The binder in these trials covers a patch where several short loops meet, bordered by helix and strand, on a protein of the sarcosine oxidase subunit gamma family. The binder is a nanobody, a single antibody domain with three variable loops (CDR1, CDR2 and CDR3) on a supporting framework. All structures and binding effects described here are computed, and none has been measured.

Target sequence: MTADTLRRSPLGHLDDVLAAHSTTGERGVRLREVPFLAQLDLQLRPDGAAARRIASALGTPLPTEPNTVSAAGHLRVLWLGPEEWLVVGPDGSAPATAERLHAALRDEPGSVVDVSANRTTLELSGPSARPVLAKGCALDLHPRVFRAGHCAQTLLAKVNVILHQVDAEPTYRLLVRGSFAQYLADWLLDAMEEYRHPPLTA

Starting nanobody: EVQLVESGGGLVQAGGSLRLSCVASGITIRSDNMAWYRQPPGNERDWVADIWDDTIFYADSVKGRFTVSRDNAKNTLYLQMNSLEPEDTATYYCWDYDNYIWGQGTLVTVSS

Structure prediction before any mutation:
């Protein structure tokens, strides 16, 4: 028996509840945990040979426009600041990705740190996902200003999150520290409640 | 001259299977990090699967239906596509992360 078969995610106990509260259709909204994503905090100067080697190692340029995400295969690179990014990948990808990034950085100033244990991910999707987020999100989520390929560090229900819009359905991923995950999930379930029932008629 | 050439595309009915090939020339792809991408008509190029340090990762939409493999003797990367759906209709491309080259693409059309 390996350690992987005994892992528990911060919200694994809620899998059935999240599924039961998820709805489909024109007013649908779905919520699930995406546990165990690889997360690497990457810090370096964006201009120079090290940044170019890092981009080559990732298979995509580091985003330099604020609040944007670049993608290469299984990896997503979220802009967190002028010299900081979060590299996100599927479960199991952190060791190989970290090794490539360390090799690309060489002796240059910067850092690559595996922070995968810091946050779990809640994925909220469907036609009513944006209205649900709007009940507690500080950002303007209108599609003309926030769309697929955008990310932001913001507050949702007074909890710090990294928000990433993955596609135009829309699908949102909320990266949240494990200690706040239960609270945020409970808040989202409550915010989703009105979409479990037909709208009230006039 | 360094090239990747895809083949094996065609017209297939929903539920069917195809195997795509990506043959490399001018380079050896034995240990390269490589990927399959697809571009649906009128849409952007989407990632399908990659092989990265001998680990294979799949997009959620193709997990369990598509399989990547490599034949080093033939210098070829494969994509086995099973249980095809109309949404799989696209031009399929292979990509070499280590050499920064795309193939020309091969068209797959899945009819309902």

Residues are numbered sequentially along each chain, without an antibody numbering scheme. Every mutation is in the nanobody, and each trial is built on and compared with the baseline, the best design so far.

## Trial 1: F57→E

The nanobody's F57, in CDR2, rests against the target's H74, P90 and S93. What happens when glutamate replaces its ring?

Result: The variant comes out far behind in the prediction, with no reliable binding pose. A flexible, charged side chain is probably a poor substitute for a flat, nonpolar face against histidine and proline.

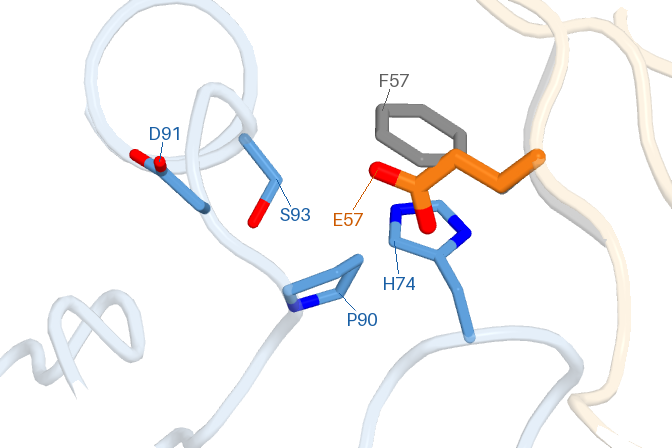
F57→E laid onto the baseline pose near target H74, P90 and S93, with the old side chain gray, the new one orange and target residues blue. Only one of the repeated predictions is pictured each time, with dashes for its possible hydrogen bonds; a bond that most other predictions lack is treated as absent in the text.

## Trial 2: W52→D + Y100→D

W52 in CDR2 lies against target H74, L75 and R100. The nanobody's Y100, in CDR3, touches target S56 and hydrogen-bonds to its side chain and backbone. Can aspartates do these jobs?

Result: The prediction puts this pair far behind, and the complex becomes uncertain. Both mutations trade a large aromatic surface for a small charge, and either could be responsible.

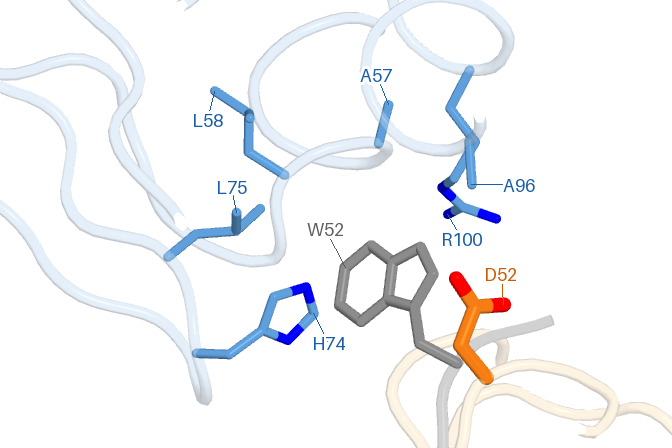
W52→D laid onto the baseline pose near target H74, L75 and R100.

## Trial 3: D50→E + Y97→F

D50 in CDR2 sits against target H74, hydrogen-bonding to its side chain and backbone. Y97 in CDR3 touches target G59 and hydrogen-bonds to the backbone of G73. How do two conservative swaps fare?

Result: Together they come out far behind in the prediction, without a dependable pose. Glutamate reaches one carbon farther and phenylalanine lacks the hydroxyl, so either may disturb a hydrogen bond.

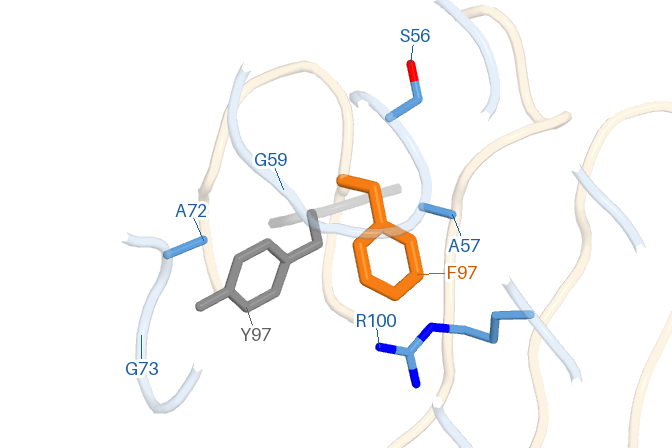
Y97→F near target G59, A72 and G73.

## Trial 4: W52→N

Here only W52 changes, the tryptophan against target H74, L75 and R100. Does a neutral amide suit the spot?

Result: Asparagine lands far behind in the prediction, and no convincing pose emerges. Since it adds no charge, the likely problem is losing the broad ring that spans these target side chains.

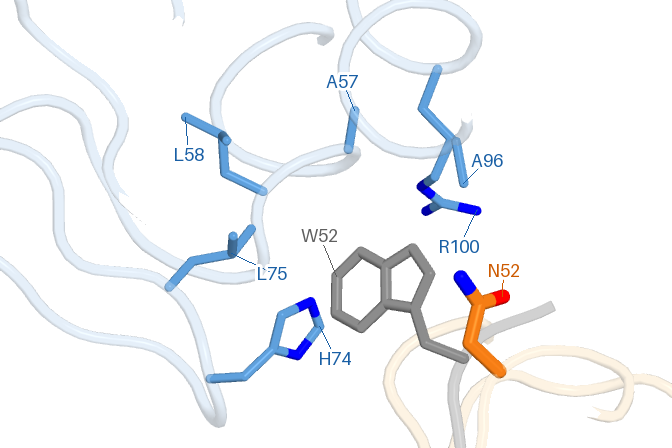
W52→N laid onto the baseline pose near target H74, L75 and R100.

## Trial 5: D50→S + F57→N

Both CDR2 residues meet target H74, D50 through hydrogen bonds and F57 with a ring that also reaches P90 and S93. What do smaller, neutral polar residues make of this site?

Result: The design comes out far behind in the prediction, its placement unresolved. Two supports for the same histidine change at once, so their effects cannot be separated.

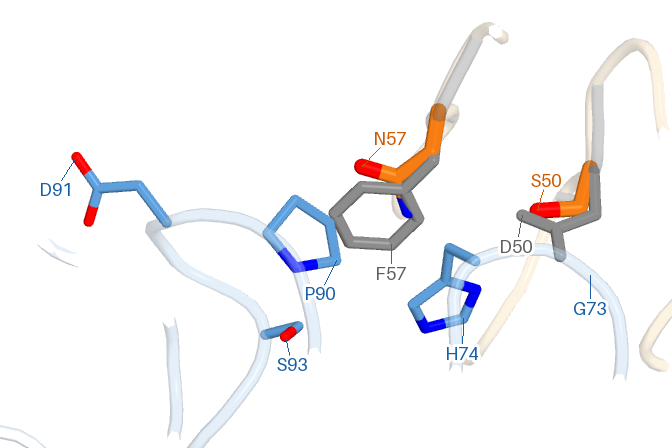
F57→N and D50→S laid onto the baseline pose around target H74, P90 and S93.

## Trial 6: D98→F

D98 in CDR3 only grazes target R100. Is this a place for an aromatic ring?

Result: Phenylalanine falls far behind in the prediction and yields no trustworthy pose. So faint an original contact does not explain the drop, though the bulky ring might crowd the interface or reshape the loop.

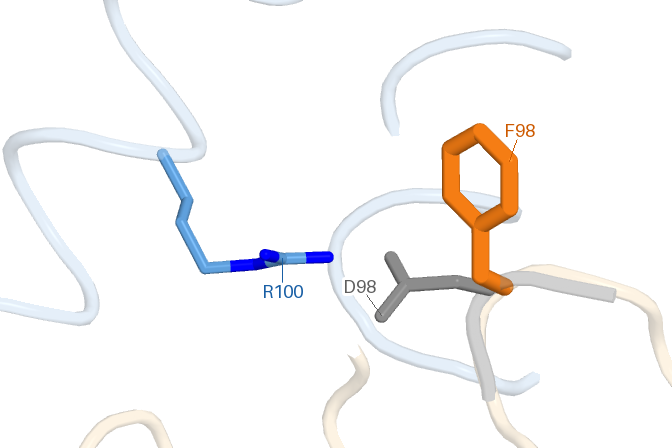
D98→F laid onto the baseline pose beside target R100.

## Trial 7: N33→S + F57→H

N33 in CDR1 brushes target R100, while F57 leans on target H74, P90 and S93. How does a shorter residue at 33 combine with a polar ring at 57?

Result: In the prediction, the combination comes out far behind, with no settled pose. Histidine is smaller and less hydrophobic than phenylalanine, which may matter, but this trial cannot divide the blame.

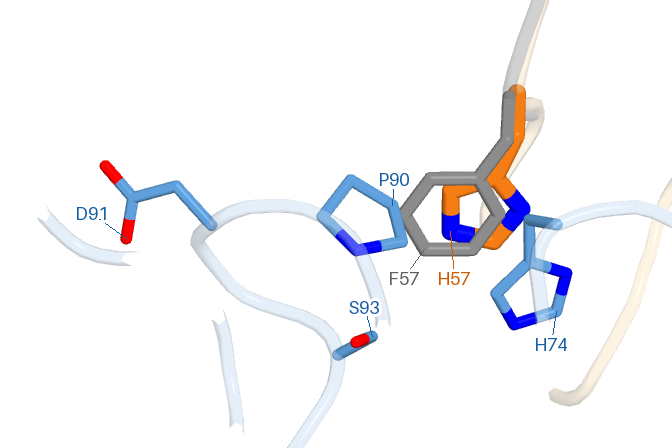
F57→H laid onto the baseline pose near target H74, P90 and S93.

## Trial 8: W52→D + Y97→F

W52 covers target H74, L75 and R100, and Y97 touches G59 while bonding to the G73 backbone. What follows when these two mutations share a design?

Result: They finish far behind in the prediction, leaving the pose in doubt. Losing W52 was costly by itself in trial 4, so this says little about Y97.

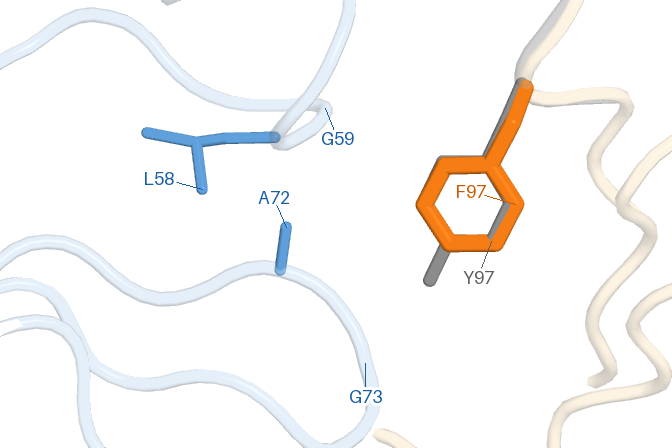
Y97→F laid onto the baseline pose near target G59, A72 and G73.

## Trial 9: N33→S

The nanobody's N33 makes only marginal contact with target R100. What does serine do on its own?

Result: It comes out behind in the prediction, again without a reliable pose, and the contacts offer no clear reason. The loss is smaller than in trial 7, suggesting that F57→H added to the damage there.

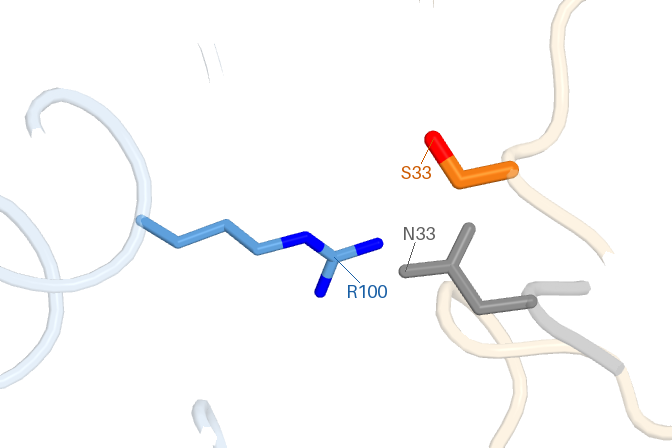
N33→S beside target R100.

## Trial 10: D50→E + Y97→I

D50 hydrogen-bonds to target H74, and Y97 meets G59 and the G73 backbone. Will the longer acid work alongside a branched hydrophobic residue?

Result: This variant is far behind in the prediction and has no well-defined pose. It shares D50→E with trial 3, which casts suspicion on the glutamate, but both trials also alter Y97.

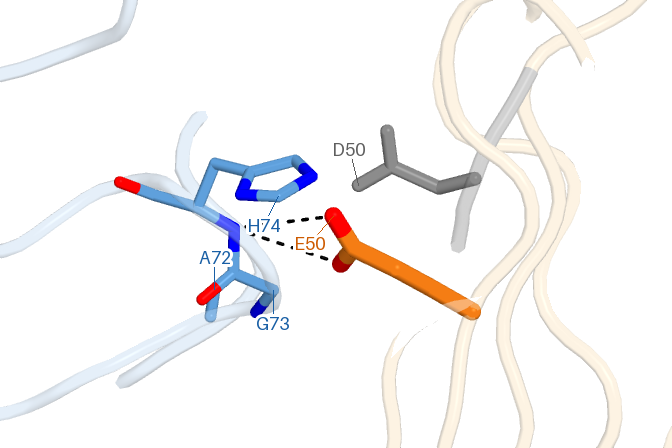
D50→E near target A72, G73 and H74.

## Trial 11: N33→D

N33 sits just within reach of the target's positively charged R100. What does a negative charge do here?

Result: The prediction leaves aspartate far behind, with no credible pose. The contacts do not explain why, but a nearby arginine is evidently no guarantee of a useful salt bridge.

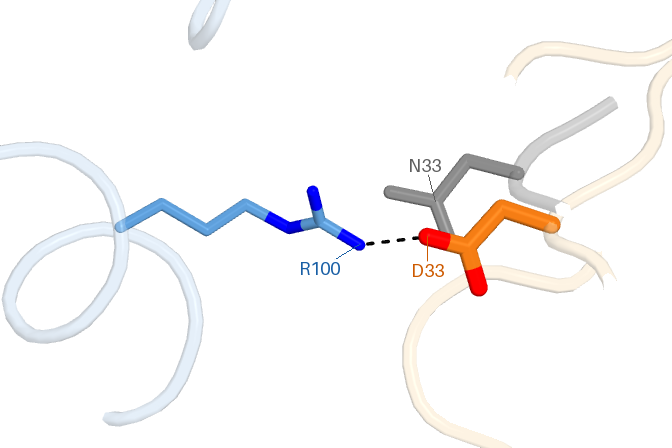
N33→D beside target R100.

## Trial 12: N33→W

The same asparagine, with its glancing contact to target R100, becomes tryptophan. How does the largest side chain fare?

Result: Tryptophan comes out far ahead in the prediction, and N33→W joins the baseline. The new ring lies against target L58, G59, A72 and H74. Elsewhere, the nanobody's Y97 gains contact with A72, and D98 forms a salt bridge with target R100. The ring probably covers a largely nonpolar patch that asparagine, serine and aspartate are too short and polar to use.

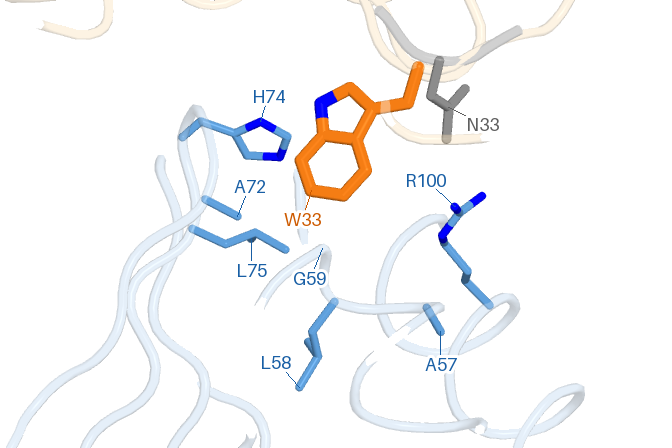
N33→W among target L58, G59, A72, H74 and R100.

## Trial 13: Y97→G + D98→V

In the new baseline, Y97 touches target G59 and A72 and bonds to the G73 backbone, while D98 pairs with target R100. What happens when CDR3 trades them for glycine and valine?

Result: The pair comes out ahead in the prediction, and both mutations are carried forward. Neither new residue keeps a steady hold on the target. Instead, the nanobody's D32 and D53 form salt bridges with target R100, and its W95 meets A72. Removing the tyrosine may let neighboring rings settle closer, while other acids take over the arginine, but neither mutation can be credited alone.

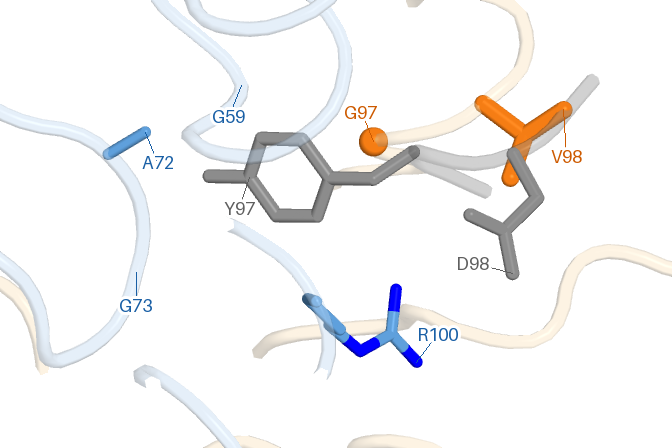
Y97→G and D98→V near target G59, A72, G73 and R100.

## Trial 14: D50→S + W95→S

D50 still hydrogen-bonds to target H74, and W95 in CDR3 now rests on A72. Can serine serve at both positions?

Result: The double serine comes out far behind in the prediction, with an uncertain pose. A shortened hydrogen-bonding group, a lost ring or both could account for it.

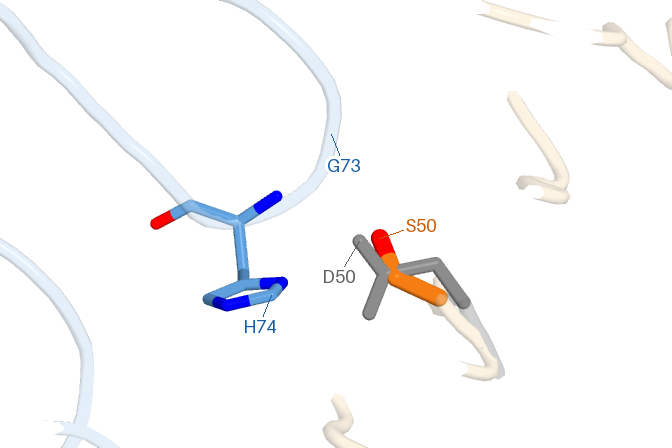
D50→S laid onto the baseline pose near target G73 and H74.

## Trial 15: W33→S + W52→Y

W33 now spans target L58, G59 and A72 through L75, while W52 contacts H74, A96, T97 and R100. How do serine and tyrosine compare with these tryptophans?

Result: The prediction places them far behind and finds no firm pose. Giving up W33 is a plausible cause, given trial 12, so whether tyrosine could serve at 52 stays open.

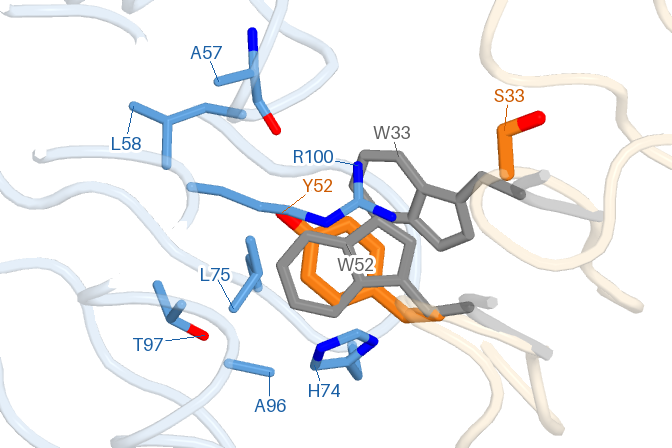
W52→Y and W33→S laid onto the baseline pose near target L58, H74, L75, A96, T97 and R100.

## Trial 16: F57→H

In this baseline, F57 touches target H74, P90, G92 and S93. Can histidine stand in when nothing else changes?

Result: Histidine ends up far behind in the prediction, lacking a dependable pose. Aromaticity alone appears insufficient, and the site probably favors phenylalanine's larger, nonpolar face.

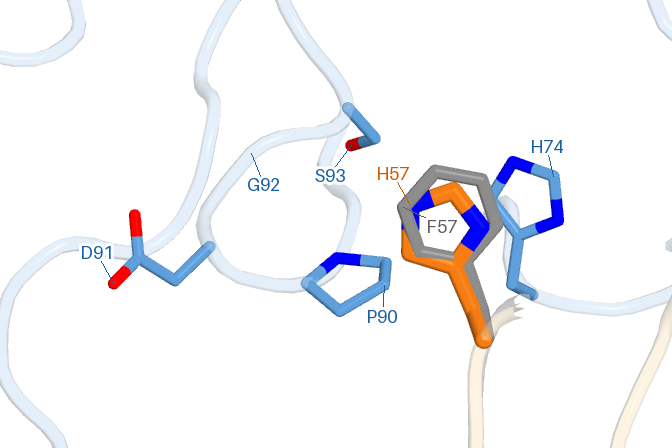
F57→H laid onto the baseline pose near target H74, P90, G92 and S93.

## Trial 17: D50→Y

D50 holds target H74 by both side chain and backbone. What does tyrosine, with a ring and a hydroxyl, offer instead?

Result: This mutation comes out far behind in the prediction, and the pose is unresolved. A short carboxylate seems to supply a geometry that tyrosine cannot, a reading that also fits the losses in designs with glutamate or serine here.

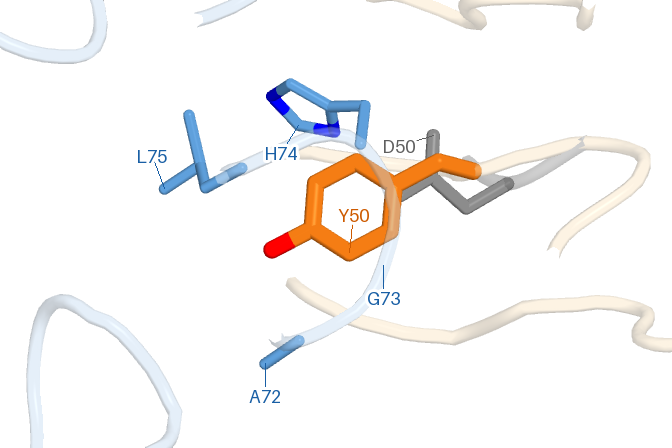
D50→Y laid onto the baseline pose near target G73, H74 and L75.

## Trial 18: F57→G

F57 lies across target H74, P90, G92 and S93. What if its side chain is removed altogether?

Result: Far behind in the prediction is where glycine lands, with no reliable pose. Because it adds neither charge nor bulk, the loss suggests that the ring itself matters.

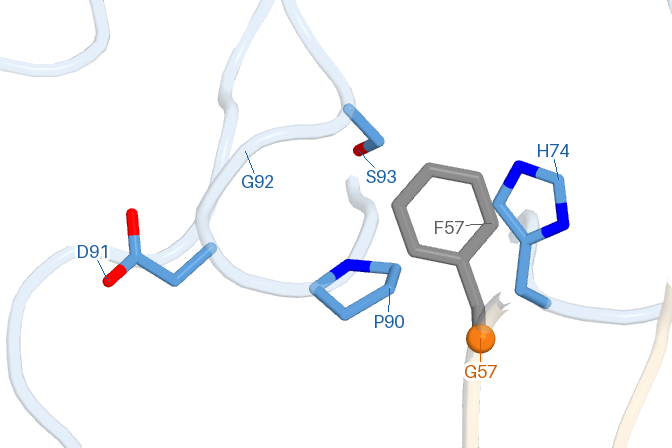
F57→G laid onto the baseline pose near target H74, P90, G92 and S93.

## What this target wants

The best design overall carries N33→W + Y97→G + D98→V. It comes out far ahead of the starting nanobody in the prediction, and its interface is modelled with confidence.

Final nanobody: EVQLVESGGGLVQAGGSLRLSCVASGITIRSDWMAWYRQPPGNERDWVADIWDDTIFYADSVKGRFTVSRDNAKNTLYLQMNSLEPEDTATYYCWDGVNYIWGQGTLVTVSS

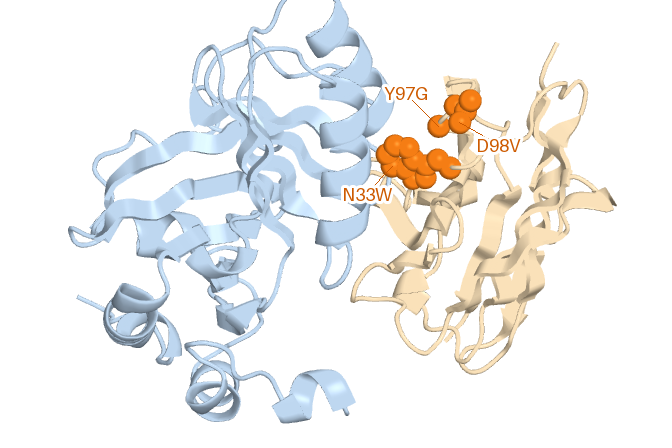
The whole final complex, with the target pale blue, the nanobody pale orange and the side chains that differ from the start as orange spheres.

The predictions favor surrounding target H74 with aromatic rings and one well-placed acid. On the nanobody, that means tryptophan at 33 to cover the patch around target L58 and A72, tryptophan at 52 to reach toward R100, phenylalanine at 57 against P90, and aspartate at 50 for the hydrogen bonds. Framework W47 also touches H74, and Y37 bonds to the target's G73 backbone, though neither was varied.

Around this core, the nanobody's D32 and D53 pair with target R100, and its D60 with target R32. Its W95 rests on target A72, and its Y100 meets S56 and G59. None of these was tested alone. Once W33 is present, the predictions favor glycine and valine together at 97 and 98, even at the cost of direct contacts.

What the predictions disfavor is a small or polar residue at 33, 52 or 57, a replacement for D50, and, at least in the starting design, phenylalanine at 98.